# Fitting a helical minibinder to the loops of an L,D-transpeptidase

A surface made mostly of loops poses a mixed chemical problem. Exposed proline and aromatic rings offer nonpolar patches, but they lie among charged side chains and backbone groups that are comfortable in water. A binder has to cover the rings while giving any polar group it buries a new partner. The site considered here belongs to an L,D-transpeptidase family protein from Pseudomonadota, and the binder is a 68-residue helical miniprotein.

Target sequence, possibly a single domain of the protein: MNLLVKDNHIYINGTKYDCAVGKNGITNKKSEGDMSTPVGEYRFNHIYYRSDRIKRLSFLLSSSEIFPEDGWCDDPKSKYYNQHIKFPFKDKAEALYRDDNLYDIICVLNYNTSPIIKGKGSAIFLHSAKRNFEGTEGCIAIDRKLLMKVSENISDQSIISIEI

Starting binder: MMTDEEEIEEVIEEMVERGVSRRYLEQVREVAEKMAERARAEGRPPDSENSLLGFFRRRLEAALEALQ

Predicted complex (target, then binder):
């Protein structure tokens, strides 16, 4: 399954769906905290999911459960920048175990992962959108039911293309 | 070999020494609270005075009090 993100829409097999991107739009010059989504072609590295909330899904891509201690390092000074971590953690990190449903499924894009360049941006995920499709801090967000279907059909060969 | 308590203590001490924000420590306290809630929901003991989670929560409270 391949995905195209353009003009606040996601295209899957030619079908257009709403999506949210970073509040500051799509950019070719991303940095940490700029509220933008990176232009380019990306693969998916891994799926994280709330096993206490998500039942009866089967993933083609490698996957791990989200527990309360799971986080993602967004500290540009850290040697763990843009990587999964567990709390307690000495550098700045985002908690993945949320009260809302936005991170019930996370598909991790390979943006800034091979190699990781500190400060170029972290935590670029495909996750669930708010009902109003409010812009994100840089992630791509889609409808929850659509995400459940997408997450079962993406593999390490799938490409997400993000166009201005 | 030292236990997870020693690792927890070292991490929290480093955060305080580096001057992390009170807001960040409050977020980490929320993480610990959710760990206790998840354990209860799964039928595990959430914490006790001798548990690693109990130690983690007590050290976070001490660090938060010291940042006033």
């Amino acid at each position: 399954m391949n995905l195209l993100v353009k003009d606040n829409h996601i295209y899957i097999n030619g079908t257009k769906y709403d999506c949210a991107v970073g509040k500051n739009g799509i950019t070719n010059k991303k940095s940490e905290g700029d509220m933008s989504t990176p232009v380019g072609e990306y693969r998916f590295n891994h799926i994280y999911y709330r096993s206490d909330r998500i039942k009866r899904l089967s993933f083609l891509l490698s996957s791990s459960e989200i527990f309360p201690e799971d986080g993602w390092c967004d500290d540009p000074k850290s040697k763990y920048y843009n990587q999964h971590i567990k709390f307690p953690f000495k550098d700045k990190a985002e908690a993945l175990y949320r009260d809302d449903n936005l991170y019930d499924i996370i598909c991790v894009l390979n943006y800034n992962t091979s190699p990781i360049i500190k400060g170029k941006g972290s935590a670029i995920f495909l996750h669930s959108a708010k009902r109003n499709f409010e812009g994100t801090e840089g992630c791509i967000a889609i409808d929850r039911k659509l995400l459940m279907k997408v997450s079962e059909n993406i593999s390490d060969q799938s490409i997400i293309s993000i166009e201005i | 070999m030292m236990t997870d308590e020693e690792e927890i203590e070292e991490v929290i001490e480093e955060m305080v020494e580096r001057g992390v924000s009170r807001r960040y420590l409050e977020q980490v306290r929320e993480v610990a609270e959710k760990m206790a809630e998840r354990a209860r929901a799964e039928g595990r003991p959430p914490d006790s005075e001798n548990s690693l989670l109990g130690f983690f929560r007590r050290r976070l409270e001490a660090a938060l009090e010291a940042l006033q």

All structures and effects below come from comparing computer-predicted interfaces, and none is an experimental measurement.

At the start, the binder's first helix lies along target residues Pro88 to Asp91. Its second helix reaches target Phe87, the stretch from Phe67 to Glu69, and Tyr97 and Asp99, while its third meets Pro88. Each design is built from the running best and compared with it. Edited residues always belong to the binder.

## Design 1: Val20→Ala

Val20 sits in the loop after the first helix and has no lasting contact with the target. Trimming it to alanine is expected to enhance affinity, so this design becomes the running best. Ala20 makes no stable contact either. The benefit may be indirect, with a small side chain letting the loop settle more easily.

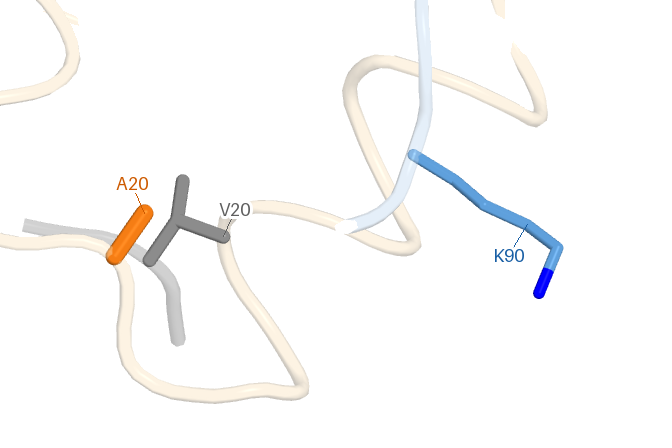
Val20→Ala near target Lys90, with the old side chain in gray, the new one in orange and the target in blue. Each close-up shows one of several predicted models, with close polar atoms joined by dashes; a bond that most other predictions lack is treated as absent in the text.

## Design 2: Ile8→Val + Glu17→Arg

Both positions are in the first helix, where Ile8 grazes target Pro88 and Glu17 has no regular partner. The pair is expected to reduce affinity and is not kept. Neither new residue holds a contact with the target. Losing the light touch on Pro88 could matter, but its effect cannot be separated from that of the charge reversal.

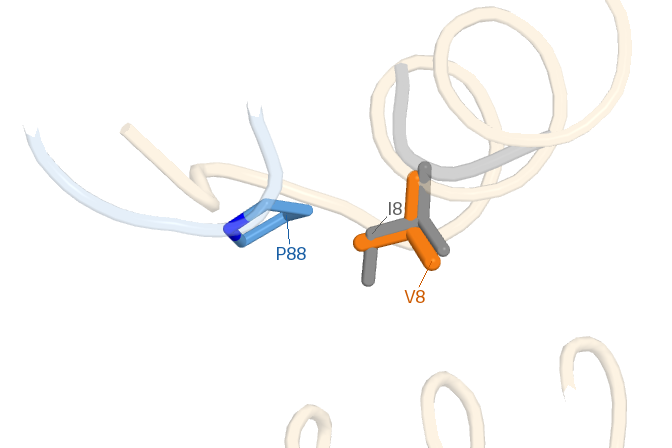
Ile8→Val, shown with target Pro88.

## Design 3: Val11→Ala + Phe56→Val

Val11, in the first helix, rests against target Pro88, Phe89 and Lys90, and Phe56 meets Pro88 from the third helix. Shrinking both is expected to reduce affinity sharply. Neither replacement keeps a stable contact, and the binder adopts a different pose. Together, the original side chains probably form a nonpolar seat for the proline ring.

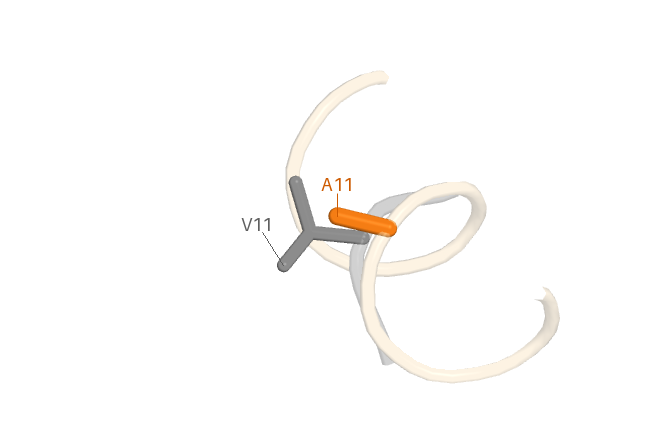
Val11→Ala, with the old binder laid onto the new pose and no target residue close enough to draw.

## Design 4: Ile8→Phe

Here Ile8, with its marginal contact to target Pro88, is replaced by an aromatic residue. The expected result is reduced affinity. Phe8 does lie against Pro88, and aromatic rings often pair well with proline, so the contacts do not explain the loss. An added contact need not make a better interface.

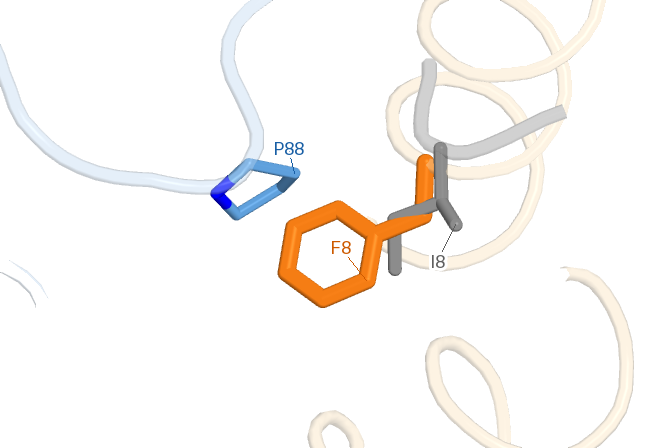
Ile8→Phe beside target Pro88.

## Design 5: Met15→Val + Met35→Leu

Met15 in the first helix leans on target Lys90, while Met35 in the second covers Pro68 and Glu69. Replacing both is expected to reduce affinity greatly. No reliable binding pose emerges, so the new contacts cannot be described. Branched side chains may lack the reach and flexibility of methionine, although either edit could be responsible.

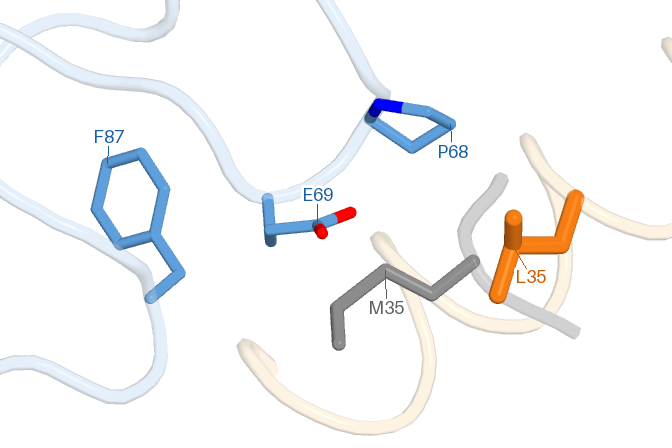
Met35→Leu with target Pro68, Glu69 and Phe87.

## Design 6: Val11→Gln + Val28→Leu

Val11 contacts target Pro88, Phe89 and Lys90, and Val28 in the second helix only brushes Phe87 in the running best. This combination is expected to reduce affinity. Yet Gln11 retains Pro88 and Phe89 and hydrogen-bonds to the Lys90 backbone, while Leu28 sits more fully against Phe87. Burying an amide or crowding the interface might outweigh those gains, but the contacts reveal no clear cause.

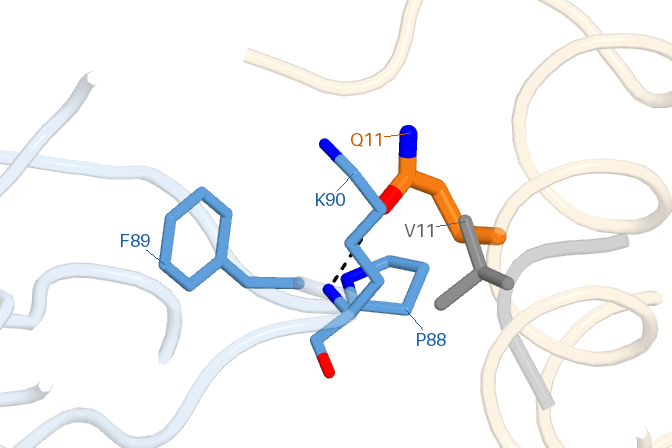
Val11→Gln alongside target Pro88, Phe89 and Lys90.

## Design 7: Met2→Val + Glu17→Arg

Met2, in the binder's N-terminal tail, lies against target Pro88, whereas Glu17 has no consistent contact. Together the edits are expected to enhance affinity, and both enter the running best. Neither new side chain engages the target steadily, and binder Tyr24 loses its hydrogen bond to the backbone of target Asp91, so the contacts leave the gain unexplained. Arg17 also appears in design 2, with the opposite outcome, and is never tested alone.

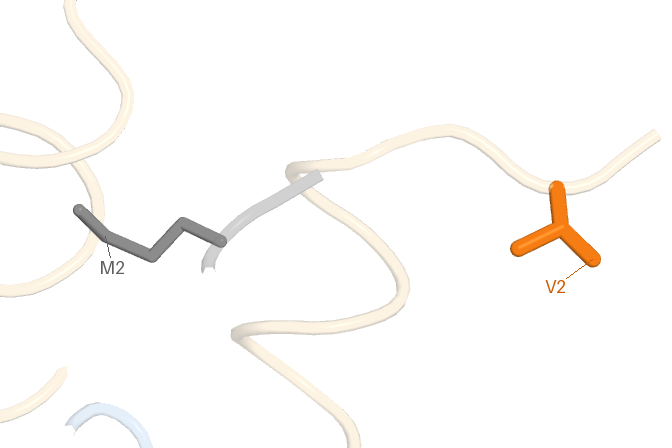
Met2→Val, with the old binder superposed on the new pose and no target residue near enough to show.

## Design 8: Ser48→Ala

Ser48 lies in the loop before the third helix, without a persistent target contact. Swapping it for alanine is expected to leave affinity essentially unchanged, and the running best keeps serine. Ala48 likewise stays clear of the target, which suggests that the hydroxyl contributes little to the interface.

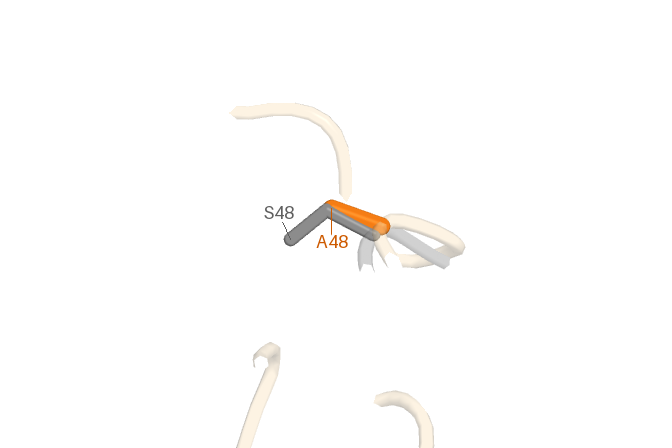
Ser48→Ala, with no target residue within drawing range.

## Design 9: Ile8→Val + Ala20→Ile

Ile8 skims target Pro88, and Ala20 has no stable partner. Shortening the former while enlarging the latter is expected to reduce affinity. Val8 loses touch with Pro88, and Ile20 only just reaches target Lys90. Both designs containing Val8 fare worse, but each carries a second edit that could account for this.

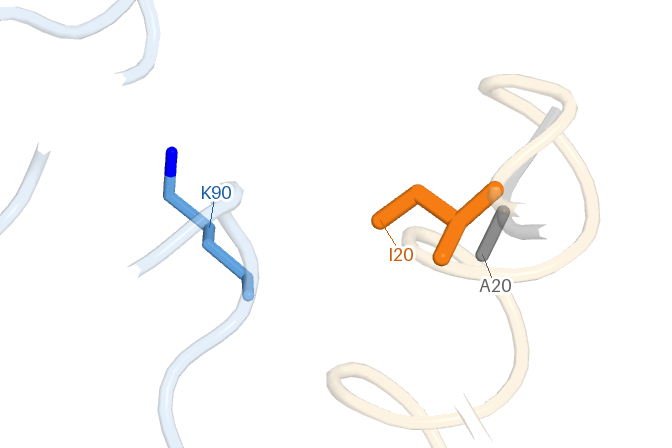
Ala20→Ile near target Lys90.

## Design 10: Met35→Val

Met35 spans target Pro68 and Glu69 from the second helix. A large reduction in affinity is expected when valine takes its place. Val35 still touches both residues, but other contacts rearrange. Binder Val11 leaves target Phe89, and binder Arg38 loses the salt bridge it makes to Glu69 in the running best. Binder Tyr24 switches its backbone hydrogen bond from target Ala93 to Asp91, and binder Gln27 takes over at Ala93.

A short, β-branched side chain plausibly changes how the helix sits on the target. This edit alone is costly, which makes position 35 a suspect in design 5, though leucine remains untested by itself.

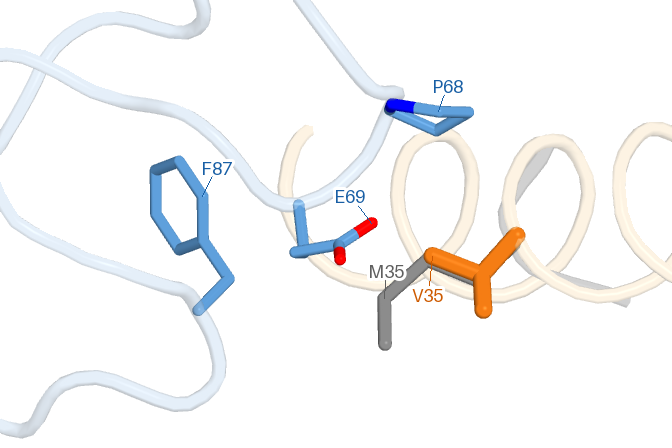
Met35→Val facing target Pro68, Glu69 and Phe87.

## Design 11: Val11→Met + Val31→Ala

Val11 nestles against target Pro88, Phe89 and Lys90, and Val31 in the second helix touches the ring of Phe87. The two edits are expected to reduce affinity severely. The prediction settles on no trustworthy pose. Methionine may be too long for its space, alanine may leave Phe87 uncovered, or both may contribute.

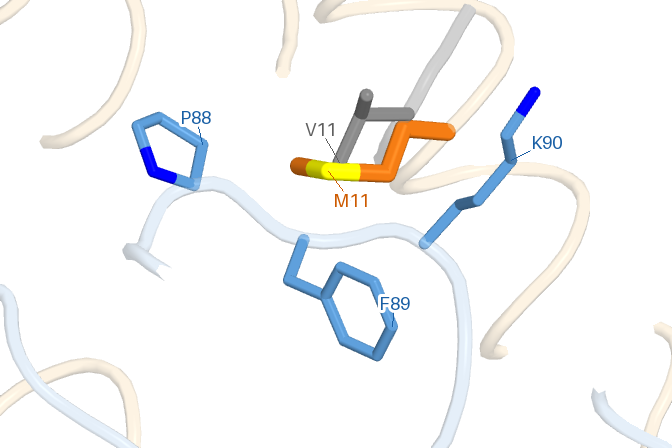
Val11→Met with target Pro88, Phe89 and Lys90.

## Design 12: Arg18→His + Phe56→Lys

Arg18, near the end of the first helix, forms a salt bridge with target Asp91, while Phe56 rests on Pro88. With both replaced, affinity is expected to fall steeply. The binder shifts to another pose, in which neither His18 nor Lys56 has a lasting contact. Histidine is shorter than arginine and usually neutral, and lysine offers a charged chain where proline had an aromatic face, so either could unseat the binder.

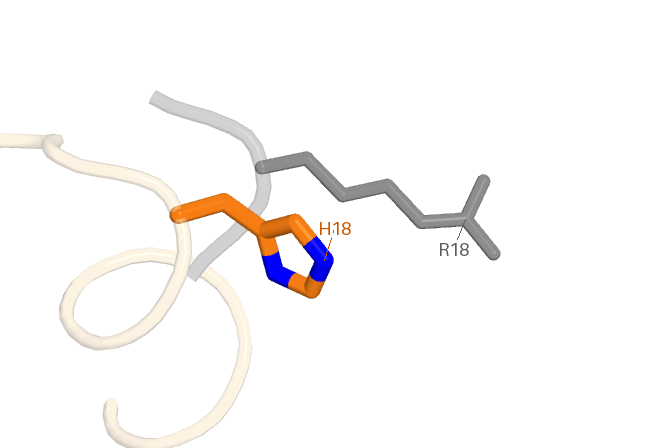
Arg18→His, with the old binder overlaid on the new pose and no target residue close enough to appear.

## Design 13: Ala20→Ile

Ala20, which has no regular target contact, now becomes isoleucine with no accompanying edit. This is expected to reduce affinity. Ile20 finds no stable partner. Alanine thus outperforms both valine and isoleucine, suggesting that this loop disfavors bulk or β-branching. The edit could also explain design 9 without any contribution from Val8.

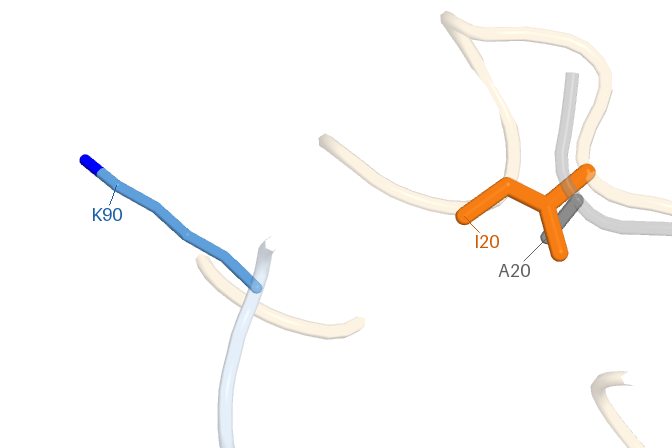
Ala20→Ile, drawn with target Lys90.

## Design 14: Arg38→Pro

Arg38 in the second helix lies across target Phe67 and Pro68 and pairs its charge with Glu69. Proline here is expected to reduce affinity. Pro38 holds none of those contacts, although binder Tyr24 regains the Asp91 backbone and binder Met35 reaches target Phe87. The cost may come from the lost contacts or from distortion of the helix, since proline has no backbone NH to donate.

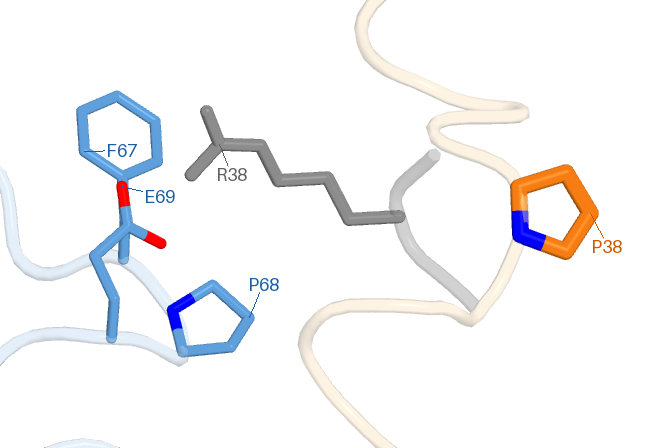
Arg38→Pro opposite target Phe67, Pro68 and Glu69.

## Design 15: Val11→Ile + Lys34→Glu

Val11 touches target Pro88, Phe89 and Lys90. Lys34, in the second helix, runs along Pro68 and Tyr97, hydrogen-bonds to the Tyr97 backbone and forms a salt bridge with Asp99. Editing both is expected to bring a major reduction in affinity.

Ile11 preserves valine's contacts. Glu34 still lies against Pro68 and Tyr97, but it loses the hydrogen bond and places a negative charge beside Asp99. Binder Val28 also parts from target Phe87. Repulsion is the likeliest explanation, although the charge reversal is not tested separately.

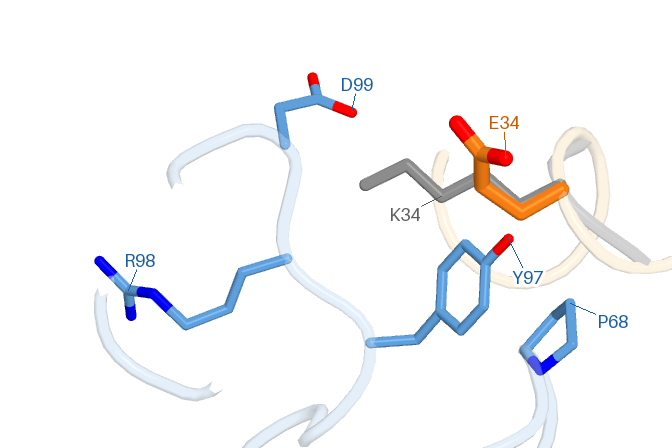
Lys34→Glu among target Pro68, Tyr97, Arg98 and Asp99.

## Design 16: Arg38→Val

The edit replaces Arg38, which contacts target Phe67, Pro68 and Glu69, with a small nonpolar residue. Little change in affinity is expected, and the running best retains arginine. Val38 keeps only the Pro68 contact, so the salt bridge appears dispensable. The penalty in design 14 therefore more likely reflects proline's backbone effects or the loss of Pro68.

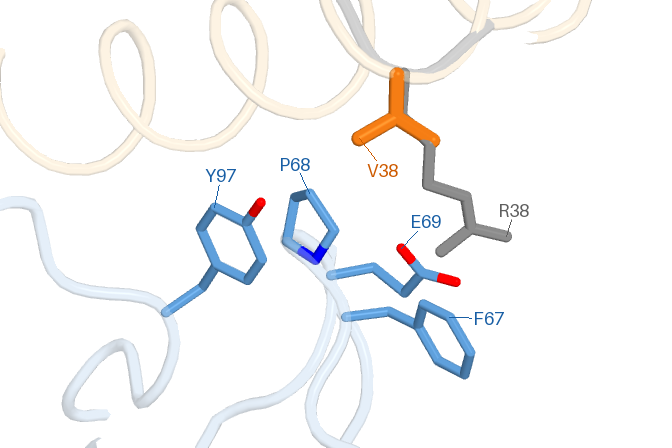
Arg38→Val with target Phe67, Pro68, Glu69 and Tyr97.

## Design 17: Arg18→Gln + Phe56→Trp

Arg18 is paired with target Asp91, and Phe56 lies on Pro88. Changing the two is expected to enhance affinity, making this the running best. Gln18 hydrogen-bonds to both Asp91 and the backbone of target Lys90, and Trp56 stays on Pro88. An amide can both donate and accept hydrogen bonds, and an indole offers proline a broader face. Both seem well suited, but neither edit can take the credit alone.

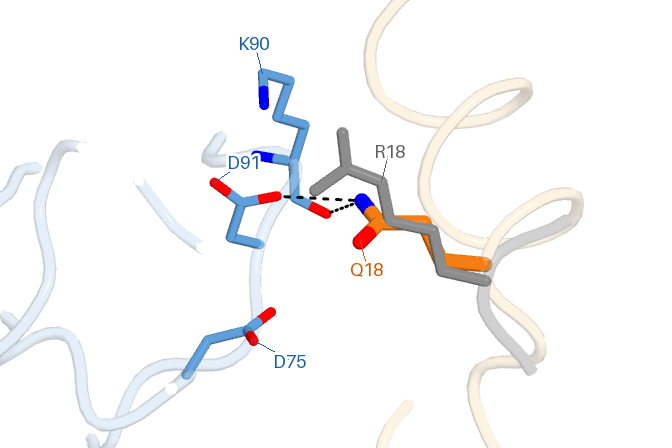
Arg18→Gln near target Asp75, Lys90 and Asp91.

## The resulting binder

Design 17 is the best overall, carrying Met2→Val + Glu17→Arg + Arg18→Gln + Val20→Ala + Phe56→Trp. Its interface is predicted with confidence, and its expected affinity is far higher than that of the starting binder. In this model, binder Val2 also reaches target Pro88.

Final binder: MVTDEEEIEEVIEEMVRQGASRRYLEQVREVAEKMAERARAEGRPPDSENSLLGFWRRRLEAALEALQ

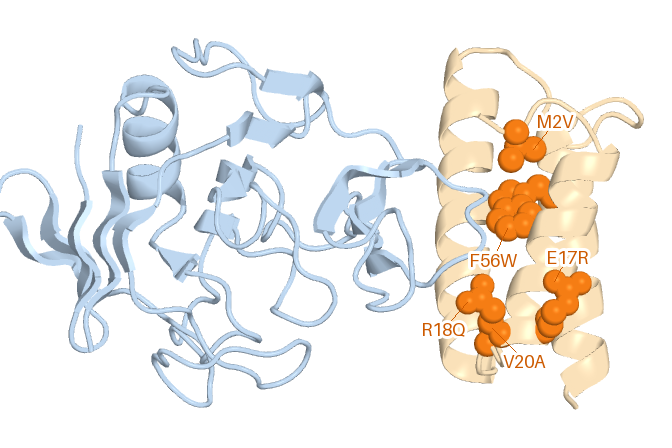
The whole final complex, with the target in pale blue, the binder in pale orange and the side chains that differ from the start as orange spheres.

## What this target wants from a binder

The predictions favor close-fitting nonpolar cover for target Phe87, Pro88 and Phe89. The binder supplies it with valines at 11, 28 and 31 and an aromatic ring at 56, which is tryptophan in the best design. Methionines at 15 and 35 cover target Lys90 and Pro68, respectively. Position 35 has direct support from a single edit, whereas the evidence for the others comes from paired edits.

Around these patches, the models favor well-placed polar partners: binder Lys34 for target Asp99 and the Tyr97 backbone, Gln18 for Asp91 and the Lys90 backbone, and the unedited Tyr24 for the backbones of Asp91 and Ala93. Binder position 38 tolerates arginine or valine, and loop position 20 does best with alanine among the residues tried.

The predictions argue against valine at 35, proline at 38, phenylalanine at 8 and β-branched residues at 20. With less certainty, they also discourage a negative charge at 34, a small or charged residue at 56, and replacing Val11.